Q: The target is a HEAT repeat domain-containing protein from Maricaulis: MTTKLEPLDIVSLAMECESLDDLTPVLEQAAASQDPWVINAGILAIGHAARRFKSFPLAMKQSLWSRVHDFPDHASNLRGTCLTAQDDIDHFKAKGI

The starting design is a 63-residue minibinder: SIIKRLLRKFKKIPDDDISEIRQAVIGLRMILNDEEITEEDRQEAEKLLEKYEKIVEEYRKRQ

Predicted complex (target, then binder):
Amino acid sequence: MTTKLEPLDIVSLAMECESLDDLTPVLEQAAASQDPWVINAGILAIGHAARRFKSFPLAMKQSLWSRVHDFPDHASNLRGTCLTAQDDIDHFKAKGI
Amino acid sequence: SIIKRLLRKFKKIPDDDISEIRQAVIGLRMILNDEEITEEDRQEAEKLLEKYEKIVEEYRKRQ
């Protein structure tokens, strides 16, 4: 049985995980999703990582941001979430690792 | 419930923590997109989203 990745589970993990290592596999799965809400949650999770750990998985950020053009702007507001996550990266001076 | 747990976390955000409030706005929109949300949780999420959207908008005007 294939485990379906839900947006709210990603958000919850990003807020509660103890390390980037816990988050990275879920972000890889999110970046491969065909559901723009899952991708949105993955992008938001990068912002949470920047706030919480002052770091983020660079390869996962690149993969998630590359997905934005796969969906119409109005679907889940992926561009707005990218802007919010990037502001967090900049504000907290987070490093891509 | 994951929705109730997230709502409890979002309600505790200080009004001056603009970074966390902006994240909460996005999270609240995801909650409201959940097709299995209860009416009680939907009303709570909508109320909180309205509050936080006003805070974000006021912050933007100051910029």
């Amino acid at each position: 049985m294939t485990t379906k990745l839900e947006p709210l589970d990603i958000v919850s993990l990003a807020m509660e995980c103890e390390s980037l290592d816990d988050l990275t596999p879920v972000l890889e799965q999110a970046a491969a999703s065909q559901d723009p809400w899952v991708i949105n949650a993955g992008i938001l999770a990068i912002g949470h990582a920047a706030r919480r750990f002052k770091s983020f998985p660079l390869a996962m950020k690149q993969s998630l941001w590359s997905r934005v053009h796969d969906f119409p702007d109005h679907a889940s507001n992926l561009r707005g979430t990218c802007l919010t996550a990037q502001d967090d990266i900049d504000h907290f001076k987070a490093k891509g690792i | 419930s994951i929705i109730k747990r997230l709502l409890r976390k979002f309600k505790k955000i200080p009004d001056d923590d603009i970074s966390e409030i902006r994240q909460a706005v996005i999270g609240l929109r995801m909650i409201l997109n959940d097709e299995e949300i209860t009416e009680e949780d939907r009303q709570e999420a909508e109320k909180l989203l309205e509050k936080y959207e006003k805070i974000v908008e006021e912050y933007r005007k100051r910029q």

How does it sit on the target?

A: Two binder helices lie against a helical surface. Helix 1 covers target L8, S12, M15 and E16. Helix 2 runs from target R51 and D88, past H48 and L44, to a largely nonpolar patch by W37. Every structure and outcome here is a computer prediction of the interface, with no laboratory measurement behind it.

Q: What do R22H and Q23Y do in helix 2?

A: Binder R22 forms a salt bridge with target D88, while Q23 touches target L44 and hydrogen-bonds to H48 and D88. The mutant ranks about level, so the parent, the best design so far, stays. The histidine meets target T84, and the tyrosine spreads over V11, M15, L44 and H48, bonding to the V11 backbone. These gains may offset the lost links to D88.

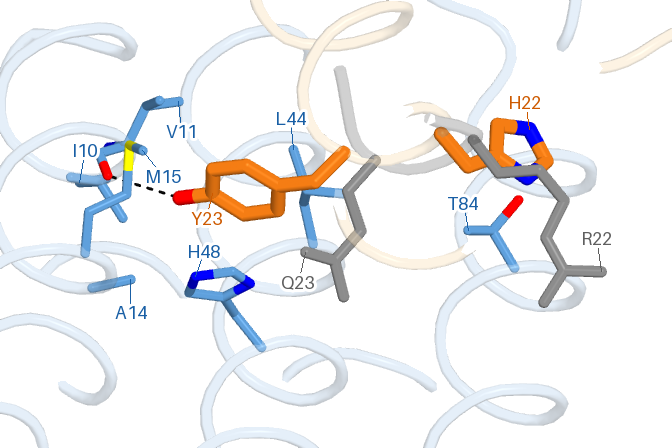
Q23Y and R22H, with old side chains in gray, new ones in orange, and target residues including V11, M15, H48 and T84 in blue. Here and below, any dashes link polar atoms that lie close in one sampled model; the text follows the consensus of the predictions, so the two can differ.

Q: And Q23H with D34Q?

A: Binder Q23 links target H48 and D88, and loop residue D34 grazes target L8. The ranking hardly moves, and neither substitution is kept. Histidine preserves both hydrogen bonds, which probably makes it a fair substitute, while the new glutamine rests against L8.

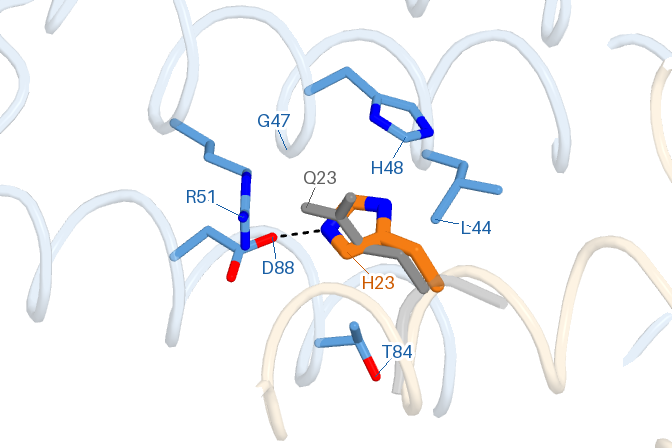
Q23H beside target L44, G47, H48 and D88.

Q: What about M30Y with I31E?

A: In helix 2, M30 nestles among target V11, W37, N40, A41 and L44, and binder I31 touches target L8. The mutant ranks far worse and cannot be placed reliably. A bulky ring or a charge could each disturb this nonpolar region.

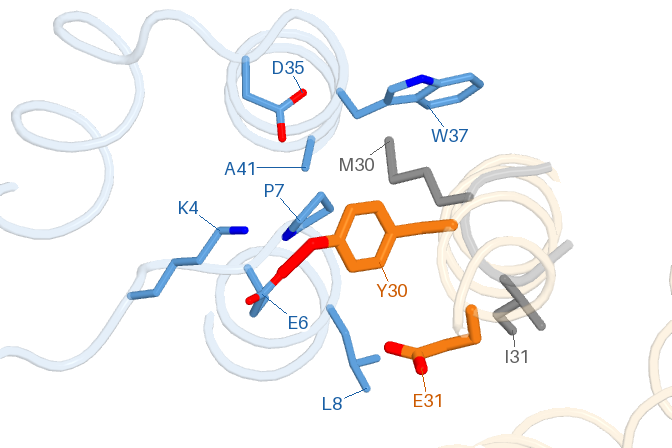
M30Y and I31E near target P7, L8, W37 and A41.

Q: How do I2L, R5N and I26L fare?

A: In helix 1, I2 touches target L8 and D9, and R5 hydrogen-bonds to target S12. In helix 2, I26 lies against target L44, T81 and T84. The combination underperforms badly in silico. Both leucines keep the same partners, but asparagine has no lasting contact. The lost hydrogen bond or leucine's different branching may be responsible.

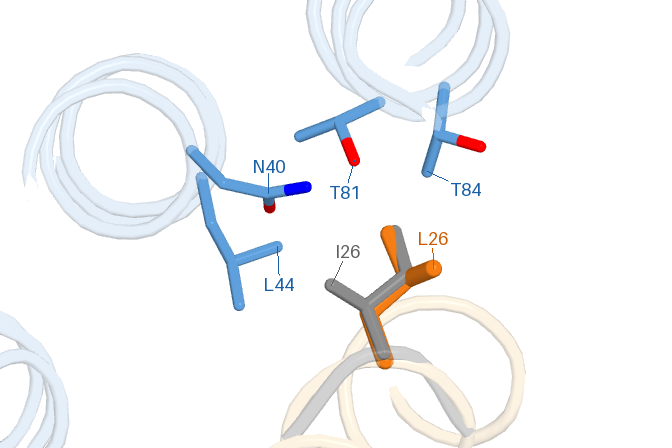
I26L with target L44, T81 and T84.

Q: What happens with M30D alone?

A: Binder M30 occupies the patch between target V11, W37 and L44. Aspartate is computed to be highly unfavorable, leaving the binder's position uncertain. A short, charged side chain probably pays heavily for shedding water there.

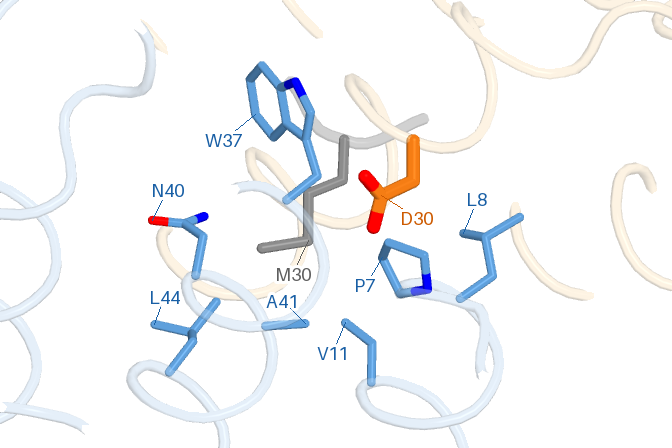
M30D amid target V11, W37, A41 and L44.

Q: And I26F?

A: Binder I26 contacts target L44, T81 and T84. This mutant comes out behind in the prediction. The ring leaves the threonines for target P7, V11, W37, N40 and A41, while still touching L44. It may crowd binder M30 and shift the fit, since binder I2, I3 and S19 all lose contacts.

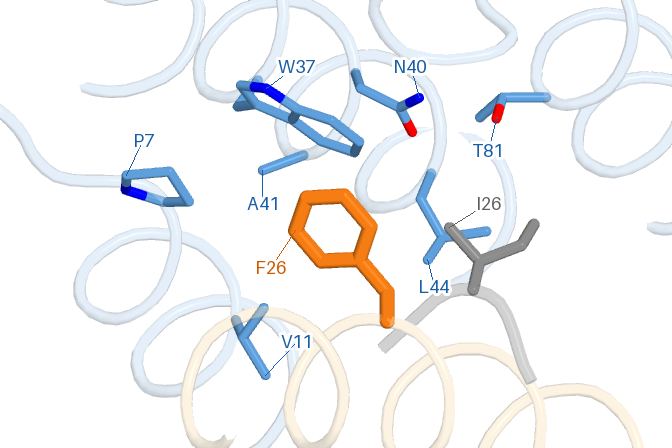
I26F among target V11, W37, L44 and T81.

Q: What comes of I3Y with S19I?

A: I3, in helix 1, touches target L8. S19, in helix 2, hydrogen-bonds to target D88 and sits against F92. The pair ranks far worse, with no dependable docked arrangement. Isoleucine cannot make serine's side-chain hydrogen bond and both substitutions add bulk, so either could be the cause.

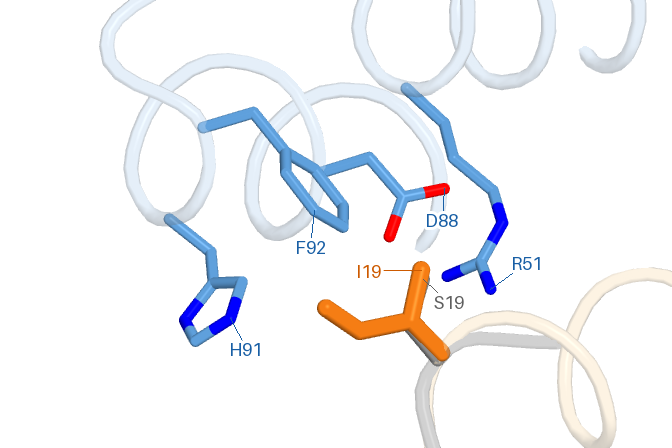
S19I overlaid on the parent's pose, near target R51, D88, H91 and F92.

Q: How about K12E with R22K?

A: K12, in helix 1, has no stable target contact, while binder R22 pairs with target D88. The mutant outperforms the parent in silico and replaces it. The new lysine pairs with target D87, the glutamate stays off the interface, and binder D17 loses its salt bridge to target R51. The switch of partner may help, but so might the changed surface charge.

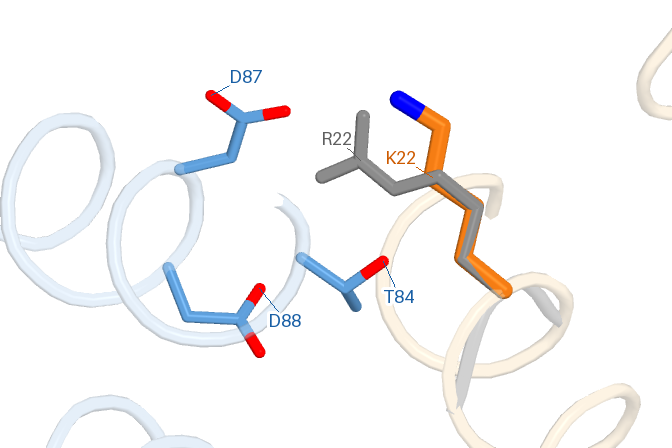
R22K beside target T84, D87 and D88.

Q: What does M30Y do by itself?

A: Binder M30 still sits by target W37, A41 and L44. Tyrosine comes out far behind in the prediction, and no trustworthy pose emerges. This substitution is therefore damaging without I31E, probably because its rigid ring is too large for the space.

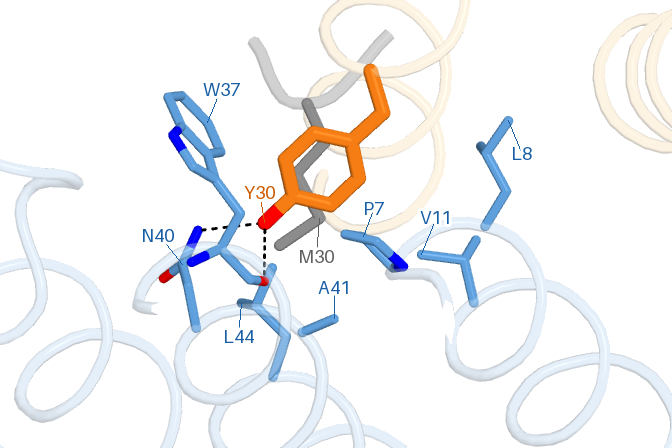
M30Y with target V11, W37, A41 and L44.

Q: And I2F with M30I?

A: Binder I2 now touches target L8, D9 and S12, and M30 fills its usual patch. The mutant ranks worse. Phenylalanine keeps only S12, while isoleucine trades target N40 and L44 for P7 and L8. Other contacts rearrange, and binder R5 loses its bond to S12. Either substitution might unsettle helix 1.

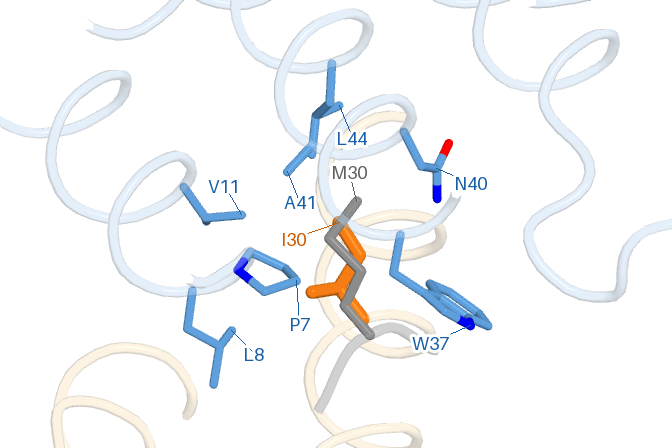
M30I near target P7, L8, V11, W37 and A41.

Q: What about K9Y in helix 1?

A: Binder K9 lies along target M15 and E16. The substitution is computed to be strongly unfavorable. Tyrosine retains only M15. Its ring may fit poorly, though so small a contact change does not explain so large a drop.

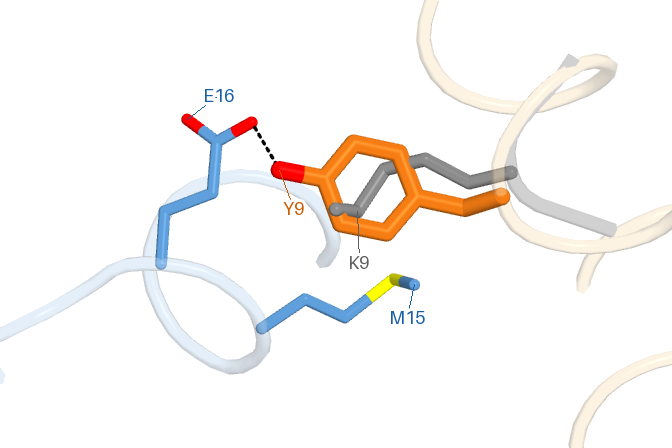
K9Y beside target M15 and E16.

Q: How does Q23E fare?

A: Binder Q23 touches target L44 and bonds to H48 and D88. Glutamate comes out ahead in the prediction and is carried forward. It keeps the L44 contact and H48 bond and adds a salt bridge to target R51. That pairing plausibly outweighs both the nearby like charge of D88 and the loss of binder S19's bond to it.

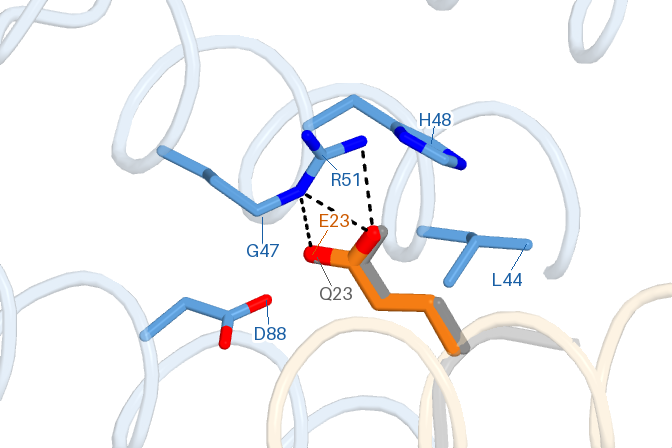
Q23E with target L44, H48, R51 and D88.

Q: What do E23K, M30L and N33H do together?

A: Binder E23 engages target L44, H48 and R51, while M30 and N33, further along helix 2, both meet target W37. The mutant ranks better and becomes the parent. Lysine runs along target L44, G47 and H48 and forms a salt bridge with D88. Leucine contacts target W37, N40 and A41, and histidine adds a hydrogen bond to W37. Binder D17 regains target R51, and binder S19 regains D88. Better charge pairing may contribute, but the substitutions are not separated here.

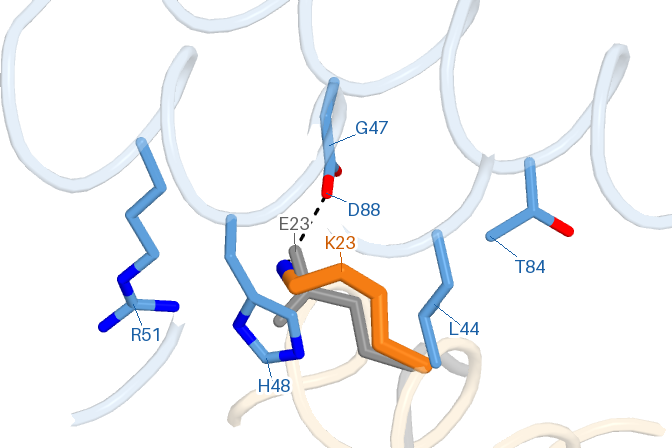
E23K among target L44, G47, H48, R51 and D88.

Q: And K9A, D15P and E20M?

A: Binder K9 now forms a salt bridge with target E16, as E20 in helix 2 does with target R51. Loop residue D15 has no persistent target partner. The result is essentially a tie, so the parent stays. Alanine just brushes target M15, proline stays clear, and methionine lies against target H48 and R51. Both salt bridges seem dispensable, at least in this combination.

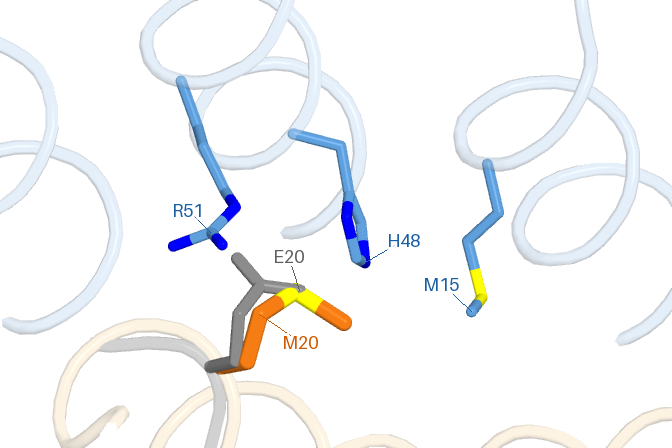
E20M near target M15, H48 and R51.

Q: What comes of E20Y, G27Y and L30M?

A: In helix 2, E20 pairs with target R51, G27 skims target L44, and L30 meets target W37, N40 and A41. The mutant underperforms by a wide margin in silico. Binder Y20 covers target M15, H48 and R51, Y27 reaches target V11 and L44, and M30 touches target P7, V11, W37 and A41. Binder S19 loses target D88 and F92. Since methionine serves at position 30 in earlier parents, the tyrosines are likelier culprits, perhaps through crowding where glycine leaves little room.

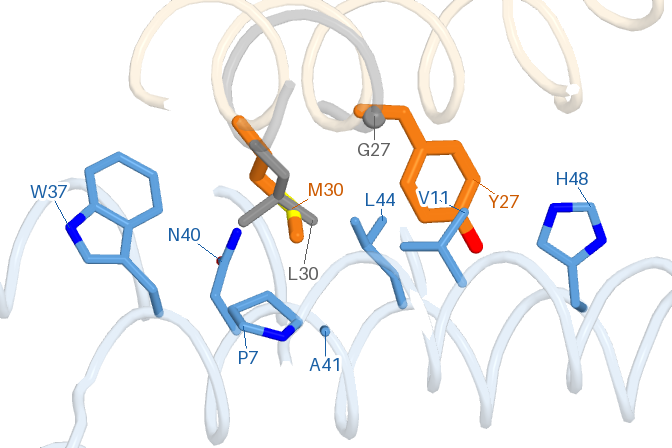
L30M and G27Y with target P7, V11, W37 and L44.

Q: What if H33N restores the asparagine?

A: Binder H33 rests against target W37 and hydrogen-bonds to it. The ranking is about unchanged, and the parent keeps histidine. Asparagine holds the contact without the bond, suggesting that the earlier gain owes more to E23K, M30L or both.

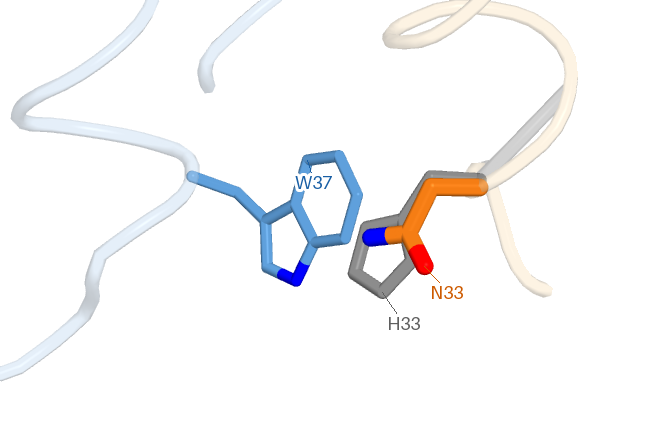
H33N beside target W37.

Q: How about I2L, I3M and K23L?

A: Binder I2 touches target L8, D9 and S12, I3 touches L8, and K23 pairs with target D88. The mutant ranks far worse. Binder L2 drops S12, M3 has no lasting contact, and L23 settles against target V11, M15, L44 and H48 without the salt bridge. Binder K22 also loses target D87. Lost charge pairing is a plausible cause, though I2L appears in another much poorer mutant too.

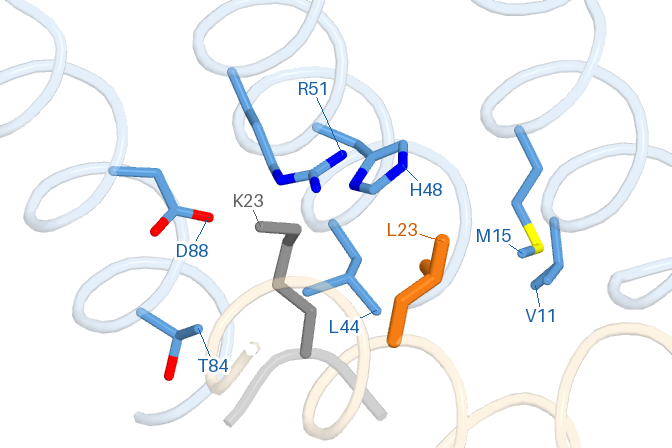
K23L among target V11, M15, L44, H48 and D88.

Q: Which design is best overall?

A: It carries K12E, R22K, Q23K, M30L and N33H, and it ranks far better than the start, with a confidently predicted interface: SIIKRLLRKFKEIPDDDISEIKKAVIGLRLILHDEEITEEDRQEAEKLLEKYEKIVEEYRKRQ

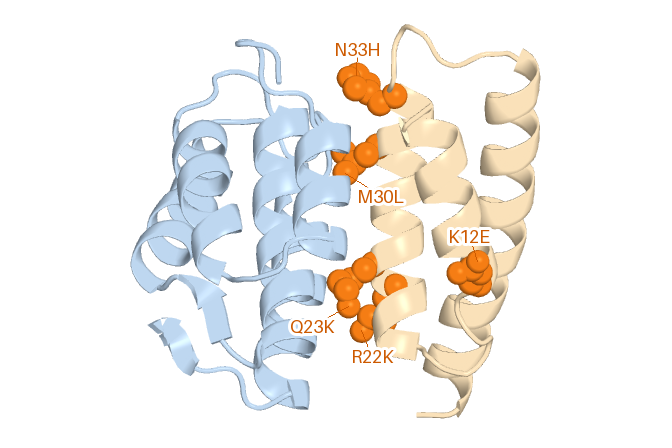
The final complex, with the target pale blue, the binder pale orange and side chains that differ from the start as orange spheres.

Q: What does this target want from a binder?

A: The predictions favor moderately sized aliphatic side chains in helix 2: isoleucine at 26 against target L44, T81 and T84, and leucine or methionine at 30 beside target W37. They disfavor tyrosine or aspartate at 30, phenylalanine at 26 and possibly bulk at 27.

Toward the charged end, they favor a binder residue at 23 that lies along target L44 and H48 and ends in a charge, either glutamate for target R51 or lysine for D88. The best design also pairs binder K22 with target D87 and keeps the small, polar S19 by D88. Binder positions 20 and 33 appear more forgiving.

In helix 1, the favored designs keep I2, I3 and L6 around target L8, and R5 bonded to target S12, although the evidence there comes from contacts and combined substitutions. At binder position 9, the predictions accept lysine, and apparently alanine, but argue against tyrosine.